# Fitting a minibinder to ribosomal RNA large subunit methyltransferase H

How does a small protein cover aromatic and methionine side chains while accommodating the glutamates and arginines around them? That was the problem posed by this site on ribosomal RNA large subunit methyltransferase H from Clostridia.

Target: MRLRIVCVGKIREKWLSEGIAEYRKRLSRYCETEIVEVPDSPDSLPDKQIAGREGAAILSRVKSSSVVWLMDLSGETMDSAGFSRELMKGFENGGSEITIVIGGSNGFSDEVIDRADRRIRFSDMTFTHPMSRLILLEQCFRAFKIARGETYHK

Starting binder: GDEDSEEREEELREMLEEAKRRLEELSGSDSKEKAEEAEKILIKEFFEFMDDGGDDAESEEYQEFLEIFYRVEQAAEERDRR

Predicted complex (target, then binder):
């Protein structure tokens, strides 16, 4: 099983990069993880143009046959048991691969939205892409623990 | 619920309150090294909170801990602008 994370921007904070590395290590027992960073755009451009540029970069890194989920504020919430079931179904439907996209601060282009198979969220707060990455990895780890009967769900 | 469930909820709440106190210490720090050290401790507290079962995506305690990290990240961005 492979979890591909396509995300806009780079991690600058050491404590976040260490947290991300820790959860990638924990996940390695269950699946391969791949993090693909695409460049963010200059803030001087109009918001829609920024989203378009980032969207093209995102789509260039997404396989045409992949199952693609967006991490997005308009996305569906679930409890941890629900997320675990949907994540395992997503791997089954995707040939044991899921691509999850974390966008930039200007949201997603229409082309990225049209490509996506679903949208998810774990909080109503707007996080930077590094925090969103940590949150996603942590929740995926919990989902695998639940699927294996390792009782993280309350 | 059972007694183990109630004890675990109390432990998770205590961990959350300790993290809130550490966030206040971080906000009052005037040293970059001290702020970064506090951030490392907060990430360890996050790991412990998650390992103790605090990370149900819909739990109030999880969302409160995420808010702590939101505030940590805002504070770090403010320091970087200075």

The binder met the site with its second and third helices and the loop between them. Each variant was compared with the baseline, the best design up to that point. All structures and binding effects here were predicted by a model, not observed experimentally.

## The loop and its flanking helices

The first variant changed alanine 57 to glycine, glutamate 58 to aspartate and leucine 66 to glutamine. It ranked far lower, with no reliable placement. The loop residues had touched target Ser80 and Asp79, and Leu66, on helix 3, had rested against target Phe127 and Ile135. A looser loop or a polar group on that greasy patch could have been responsible.

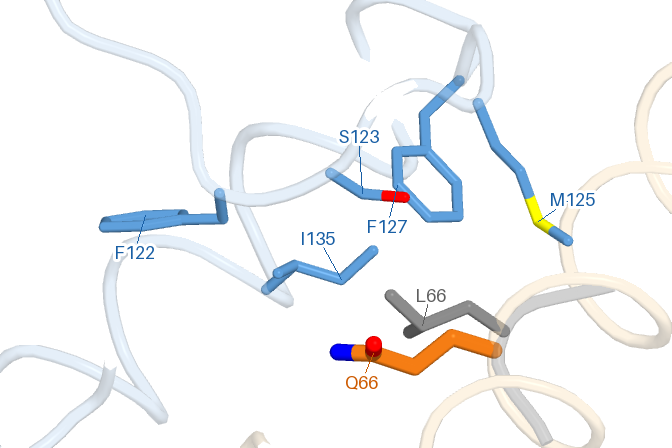
Leucine 66 to glutamine near target Phe127 and Ile135, with the old side chain gray, the new orange and the target blue. The close-ups each come from a single predicted structure, whose polar contacts are dashed; the text goes by what most predictions agree on, which may be fewer bonds.

Changing glutamine 63 to tyrosine, leucine 66 to valine and tyrosine 70 to methionine was predicted to be very harmful. No convincing complex emerged. Gln63 had hydrogen-bonded to target Phe122 and Ser123, and Tyr70 had covered target Met125 through Phe127, so too much of helix 3's footing may have changed together.

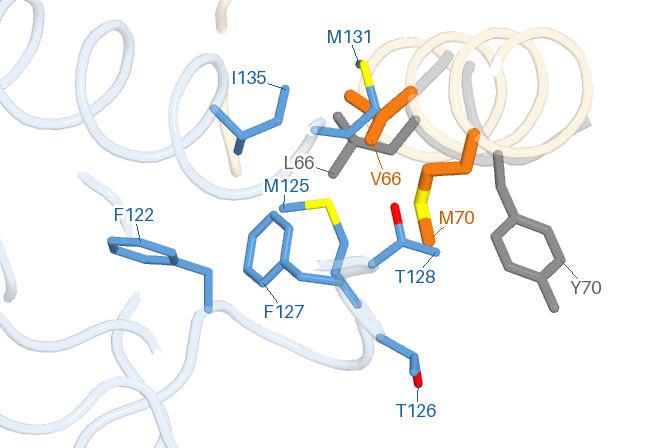
Tyrosine 70 to methionine and leucine 66 to valine, near target Met125, Phe127 and Ile135.

With phenylalanine 47 to isoleucine, on helix 2, the modelled interface improved greatly, giving a new baseline. Isoleucine kept the packing against target Glu22 and Tyr23 but left Gly19. The smaller side chain may have let the binder settle differently, since its Asp55 also lost an unfavorable approach to target Glu138.

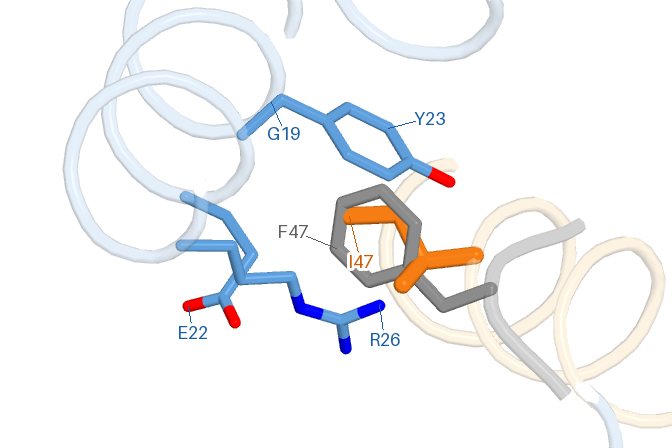
Phenylalanine 47 to isoleucine beside target Gly19, Glu22 and Tyr23.

Next came lysine 40 to arginine, tyrosine 70 to lysine and alanine 76 to valine, which together ranked lower. Arg40 formed a salt bridge with target Glu18, while Lys70 and Val76 only grazed the target. Leu66 lost target Met125, but the contacts offered no clear explanation.

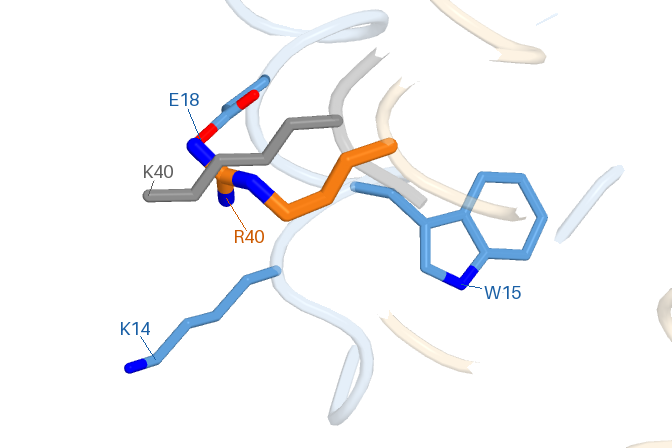
Lysine 40 to arginine near target Trp15 and Glu18.

The combination of phenylalanine 46 to tryptophan, glycine 53 to leucine and phenylalanine 69 to leucine was predicted to be beneficial and was carried forward. Positions 46 and 69 actually lost contact with target Leu134 and Met131, respectively, and Leu53 merely brushed target Arg142. The gain may have come from the loop, where Gly54's backbone now hydrogen-bonded to target Arg142, and Glu58 to target Ser80.

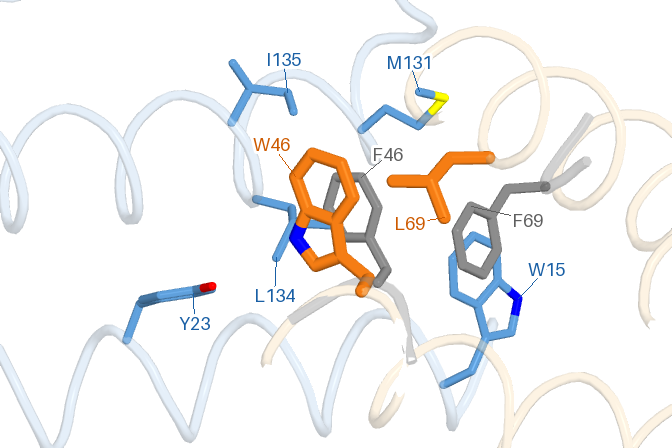
Phenylalanine 46 to tryptophan and phenylalanine 69 to leucine, with target Trp15, Leu134 and Ile135.

## The nonpolar faces of the helices

Tyrosine 70 to lysine, alone, was expected to hurt. Lysine reached target Phe127 and the backbone of Thr126, but these apparently did not repay the loss of a ring lying against target Thr128 and Met131.

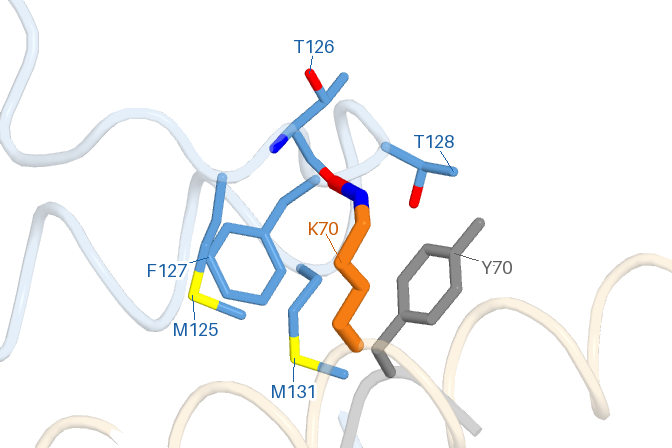
Tyrosine 70 to lysine among target Thr126, Phe127, Thr128 and Met131.

The modelled interface deteriorated... in that case, then, even though a hydrogen bond had been gained.

Isoleucine 43 to valine, methionine 50 to serine and arginine 71 to glutamate were jointly predicted to be deleterious. Val43 kept target Trp15 but lost Gly19. Ser50 still touched target Glu138, and position 71 had no lasting partner either way, so thinner packing along helix 2 was a plausible cause.

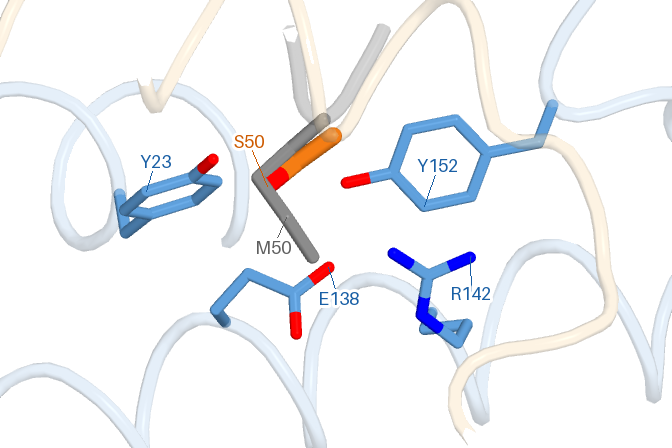
Methionine 50 to serine near target Glu138 and Arg142.

Changing leucine 66 to valine, glutamate 73 to methionine and aspartate 80 to asparagine was predicted to be neutral, and the baseline stayed. Negative charges near target Glu13 disappeared and Met73 reached target Pro130, while Val66 lost target Ile135. Gains and losses may have cancelled.

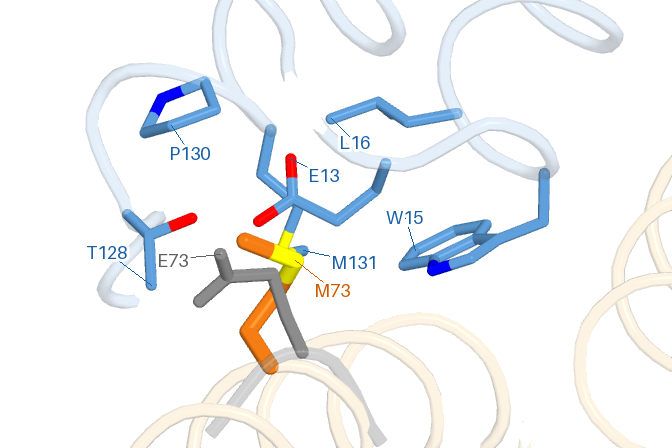
Glutamate 73 to methionine among target Glu13, Trp15 and Pro130.

With isoleucine 43 to threonine, tyrosine 62 to phenylalanine and aspartate 80 to asparagine, the modelled interface deteriorated sharply. Phe62 settled against target Gln139, but the smaller, more polar Thr43 lost target Gly19, and Tyr70 left target Thr128 and Met131. Packing on both helices seemed to suffer.

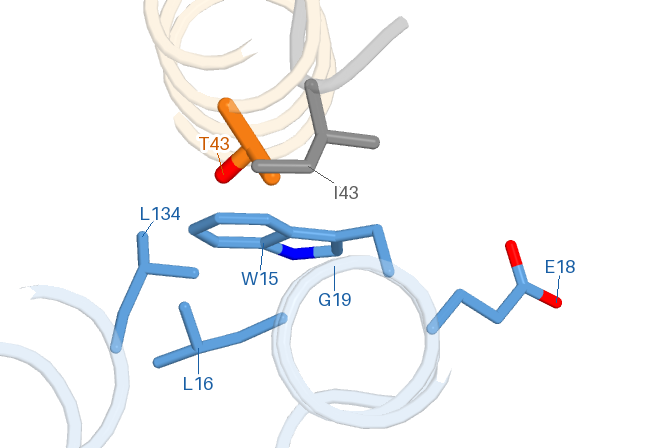
Isoleucine 43 to threonine beside target Trp15 and Gly19.

A variant carrying aspartate 51 to proline, leucine 66 to phenylalanine and glutamate 73 to lysine ranked far lower and could not be placed reliably. Proline removed the acid paired with target Arg26 and may have distorted helix 2, though the added bulk or reversed charge could also have mattered.

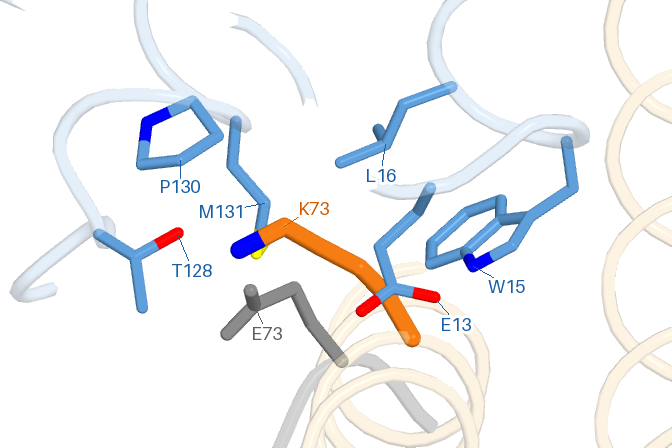
Glutamate 73 to lysine, laid onto the earlier pose near target Glu13, Trp15 and Thr128.

Isoleucine 47 to glutamine, leucine 66 to valine and leucine 69 to lysine were expected to hurt badly. The model found no trustworthy arrangement. Polar groups probably suited neither target Tyr23 nor Trp15, where Ile47 and Leu69 had supplied hydrocarbon.

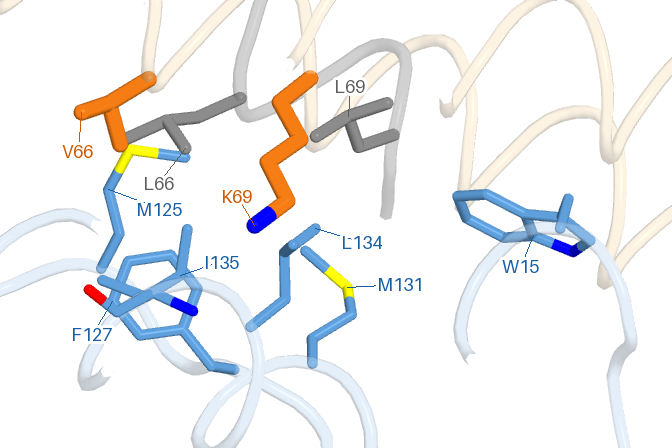
Leucine 66 to valine and leucine 69 to lysine, overlaid on the earlier pose near target Ile135 and Trp15.

Isoleucine 43 to valine, now by itself, was predicted to be harmful. Valine again held target Trp15 without reaching Gly19, and Tyr70 lost target Met131. This suggested that isoleucine's extra carbon helped seat the binder.

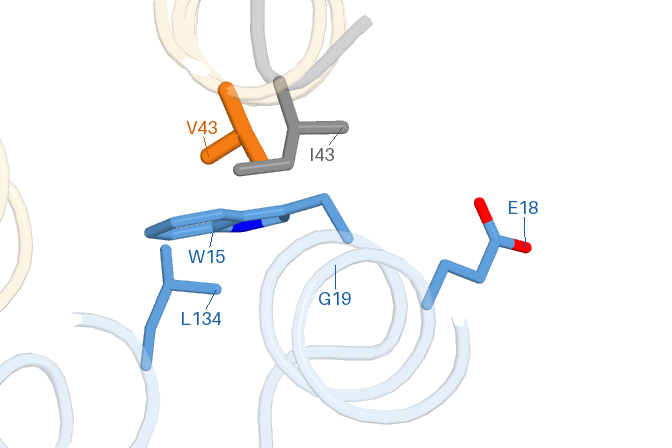
Isoleucine 43 to valine beside target Trp15 and Gly19.

## The charged edges and the target's Met125 loop

Glutamate 39 to arginine, isoleucine 47 to methionine and leucine 69 to phenylalanine together ranked much lower. Arg39 turned a repulsion with target Glu13 into a salt bridge, and Met47 reached target Gly19. However, Ile43 lost that glycine, Phe69 traded target Trp15 for Met131, and Tyr70 lost its packing, which may have outweighed the better charge pairing.

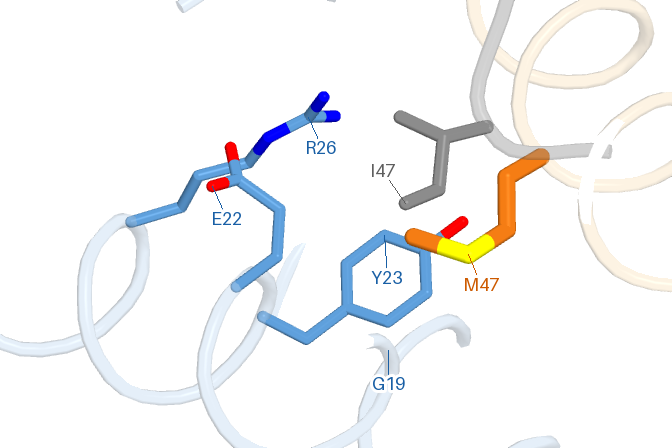
Isoleucine 47 to methionine near target Gly19, Glu22 and Tyr23.

On helix 3, tyrosine 62 to arginine, glutamine 63 to methionine and tyrosine 70 to lysine ranked higher and became the baseline. Arg62 hardly touched target Gln139, but Met63 lay against target Met125. Lys70 ran along target Met125 and Phe127 and hydrogen-bonded to the Thr126 backbone. Because this lysine had ranked lower alone, its value seemed to depend on its neighbors.

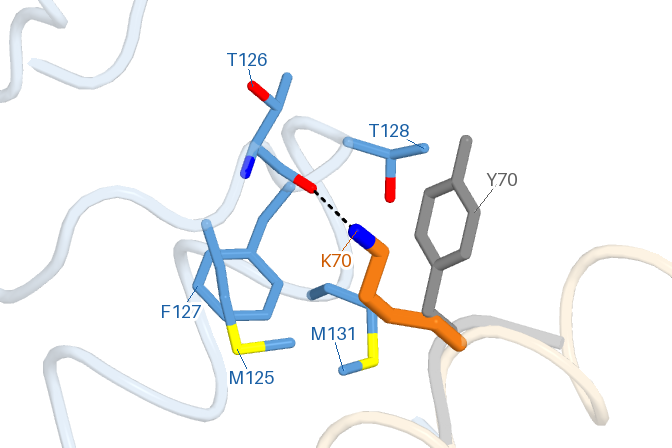
Tyrosine 70 to lysine beside target Met125, Thr126 and Phe127.

Changing glutamate 39 to glutamine, arginine 62 to glutamate and glutamate 67 to glutamine was predicted to be deleterious. Gln39 hydrogen-bonded to target Trp15, and Gln67 retained target Met125. Glu62 paired with target Arg142 but also approached Glu138, a possible repulsion, and Met50 lost its packing there.

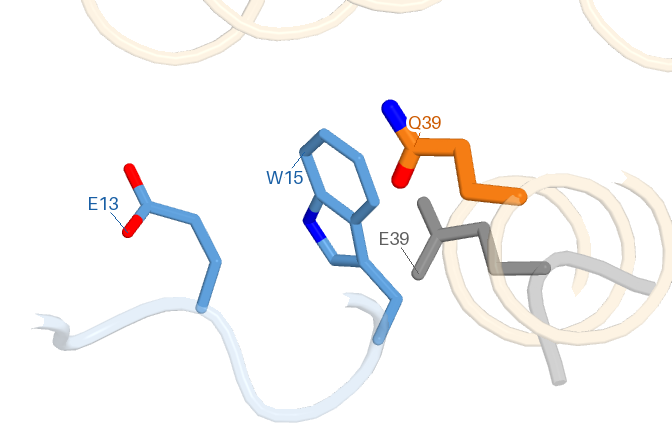
Glutamate 39 to glutamine near target Glu13 and Trp15.

After glutamate 39 to methionine, arginine 62 to tyrosine and glutamate 77 to arginine, the modelled interface deteriorated. These replacements contacted target Trp15, Gln139 and Thr128, respectively. The cost may have lain elsewhere, as Met63 left target Met125, Lys70 left target Phe127 and Ile43 left target Gly19.

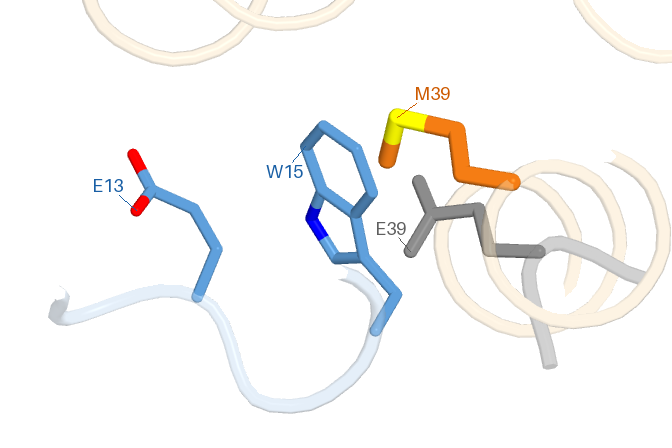
Glutamate 39 to methionine near target Glu13 and Trp15.

## Along helix 3

Isoleucine 68 to valine was predicted to be harmless but was not adopted. Neither side chain made a persistent target contact, which probably explained the indifference.

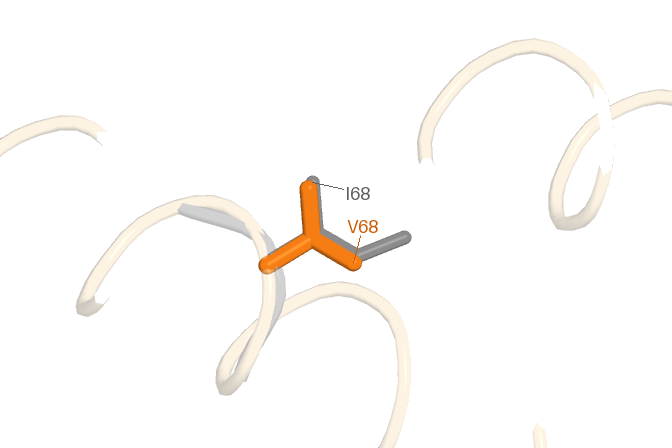
Isoleucine 68 to valine, with no target residue close enough to draw.

Methionine 50 to leucine, valine 72 to histidine and glutamate 73 to aspartate ranked far lower, leaving no dependable pose. Met50 had touched target Glu138, while Val72 and Glu73 had rested on target Trp15. The shorter aspartate might have missed Glu73's hydrogen bond to target Thr128, but no replacement could be singled out.

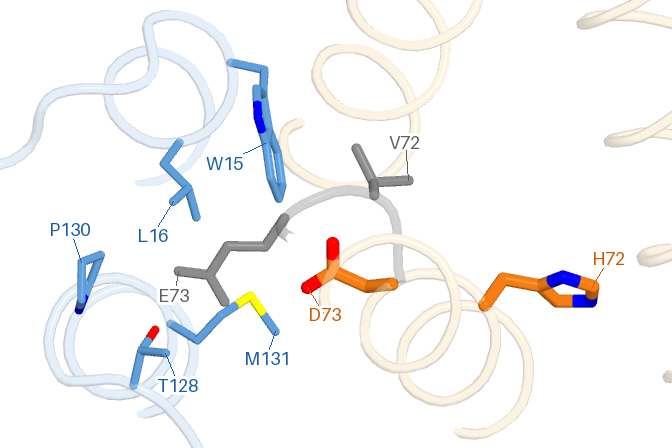
Glutamate 73 to aspartate and valine 72 to histidine, overlaid on the earlier pose near target Trp15 and Thr128.

## The whole interface

The best design ranked far higher than the start and had a confidently predicted interface. It carried Trp46, Ile47, Leu53, Arg62, Met63, Leu69 and Lys70.

Final binder: GDEDSEEREEELREMLEEAKRRLEELSGSDSKEKAEEAEKILIKEWIEFMDDLGDDAESEERMEFLEILKRVEQAAEERDRR

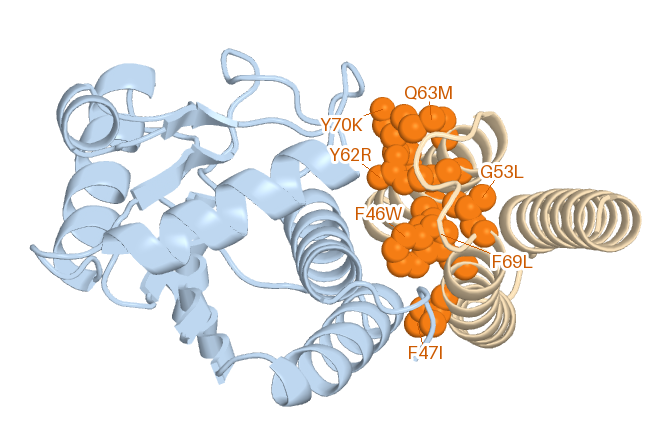
The final complex, with the target pale blue, the binder pale orange and the replaced side chains as orange spheres.

On helix 2, the predictions favored closely fitted nonpolar side chains. The clearest evidence was for Ile43 against target Trp15 and Gly19, and Ile47 against target Glu22 and Tyr23. Beside them, Trp46 covered target Tyr23 and Leu134, Met50 touched target Glu138, and Asp51 paired with target Arg26. The loop supplied hydrogen bonds to target Ser80 and Arg142.

On helix 3, where the evidence came mostly from combinations, the favored design put aliphatic Leu69 and Val72 on target Trp15, Leu66 on target Ile135, and Met63 with Lys70 on target Met125, while Glu73 hydrogen-bonded to target Thr128. The predictions disfavored shrinking position 43, phenylalanine at 47, Lys70 introduced alone, and combinations that made 47, 66 or 69 polar. New salt bridges at the edges did not rescue variants that lost packing.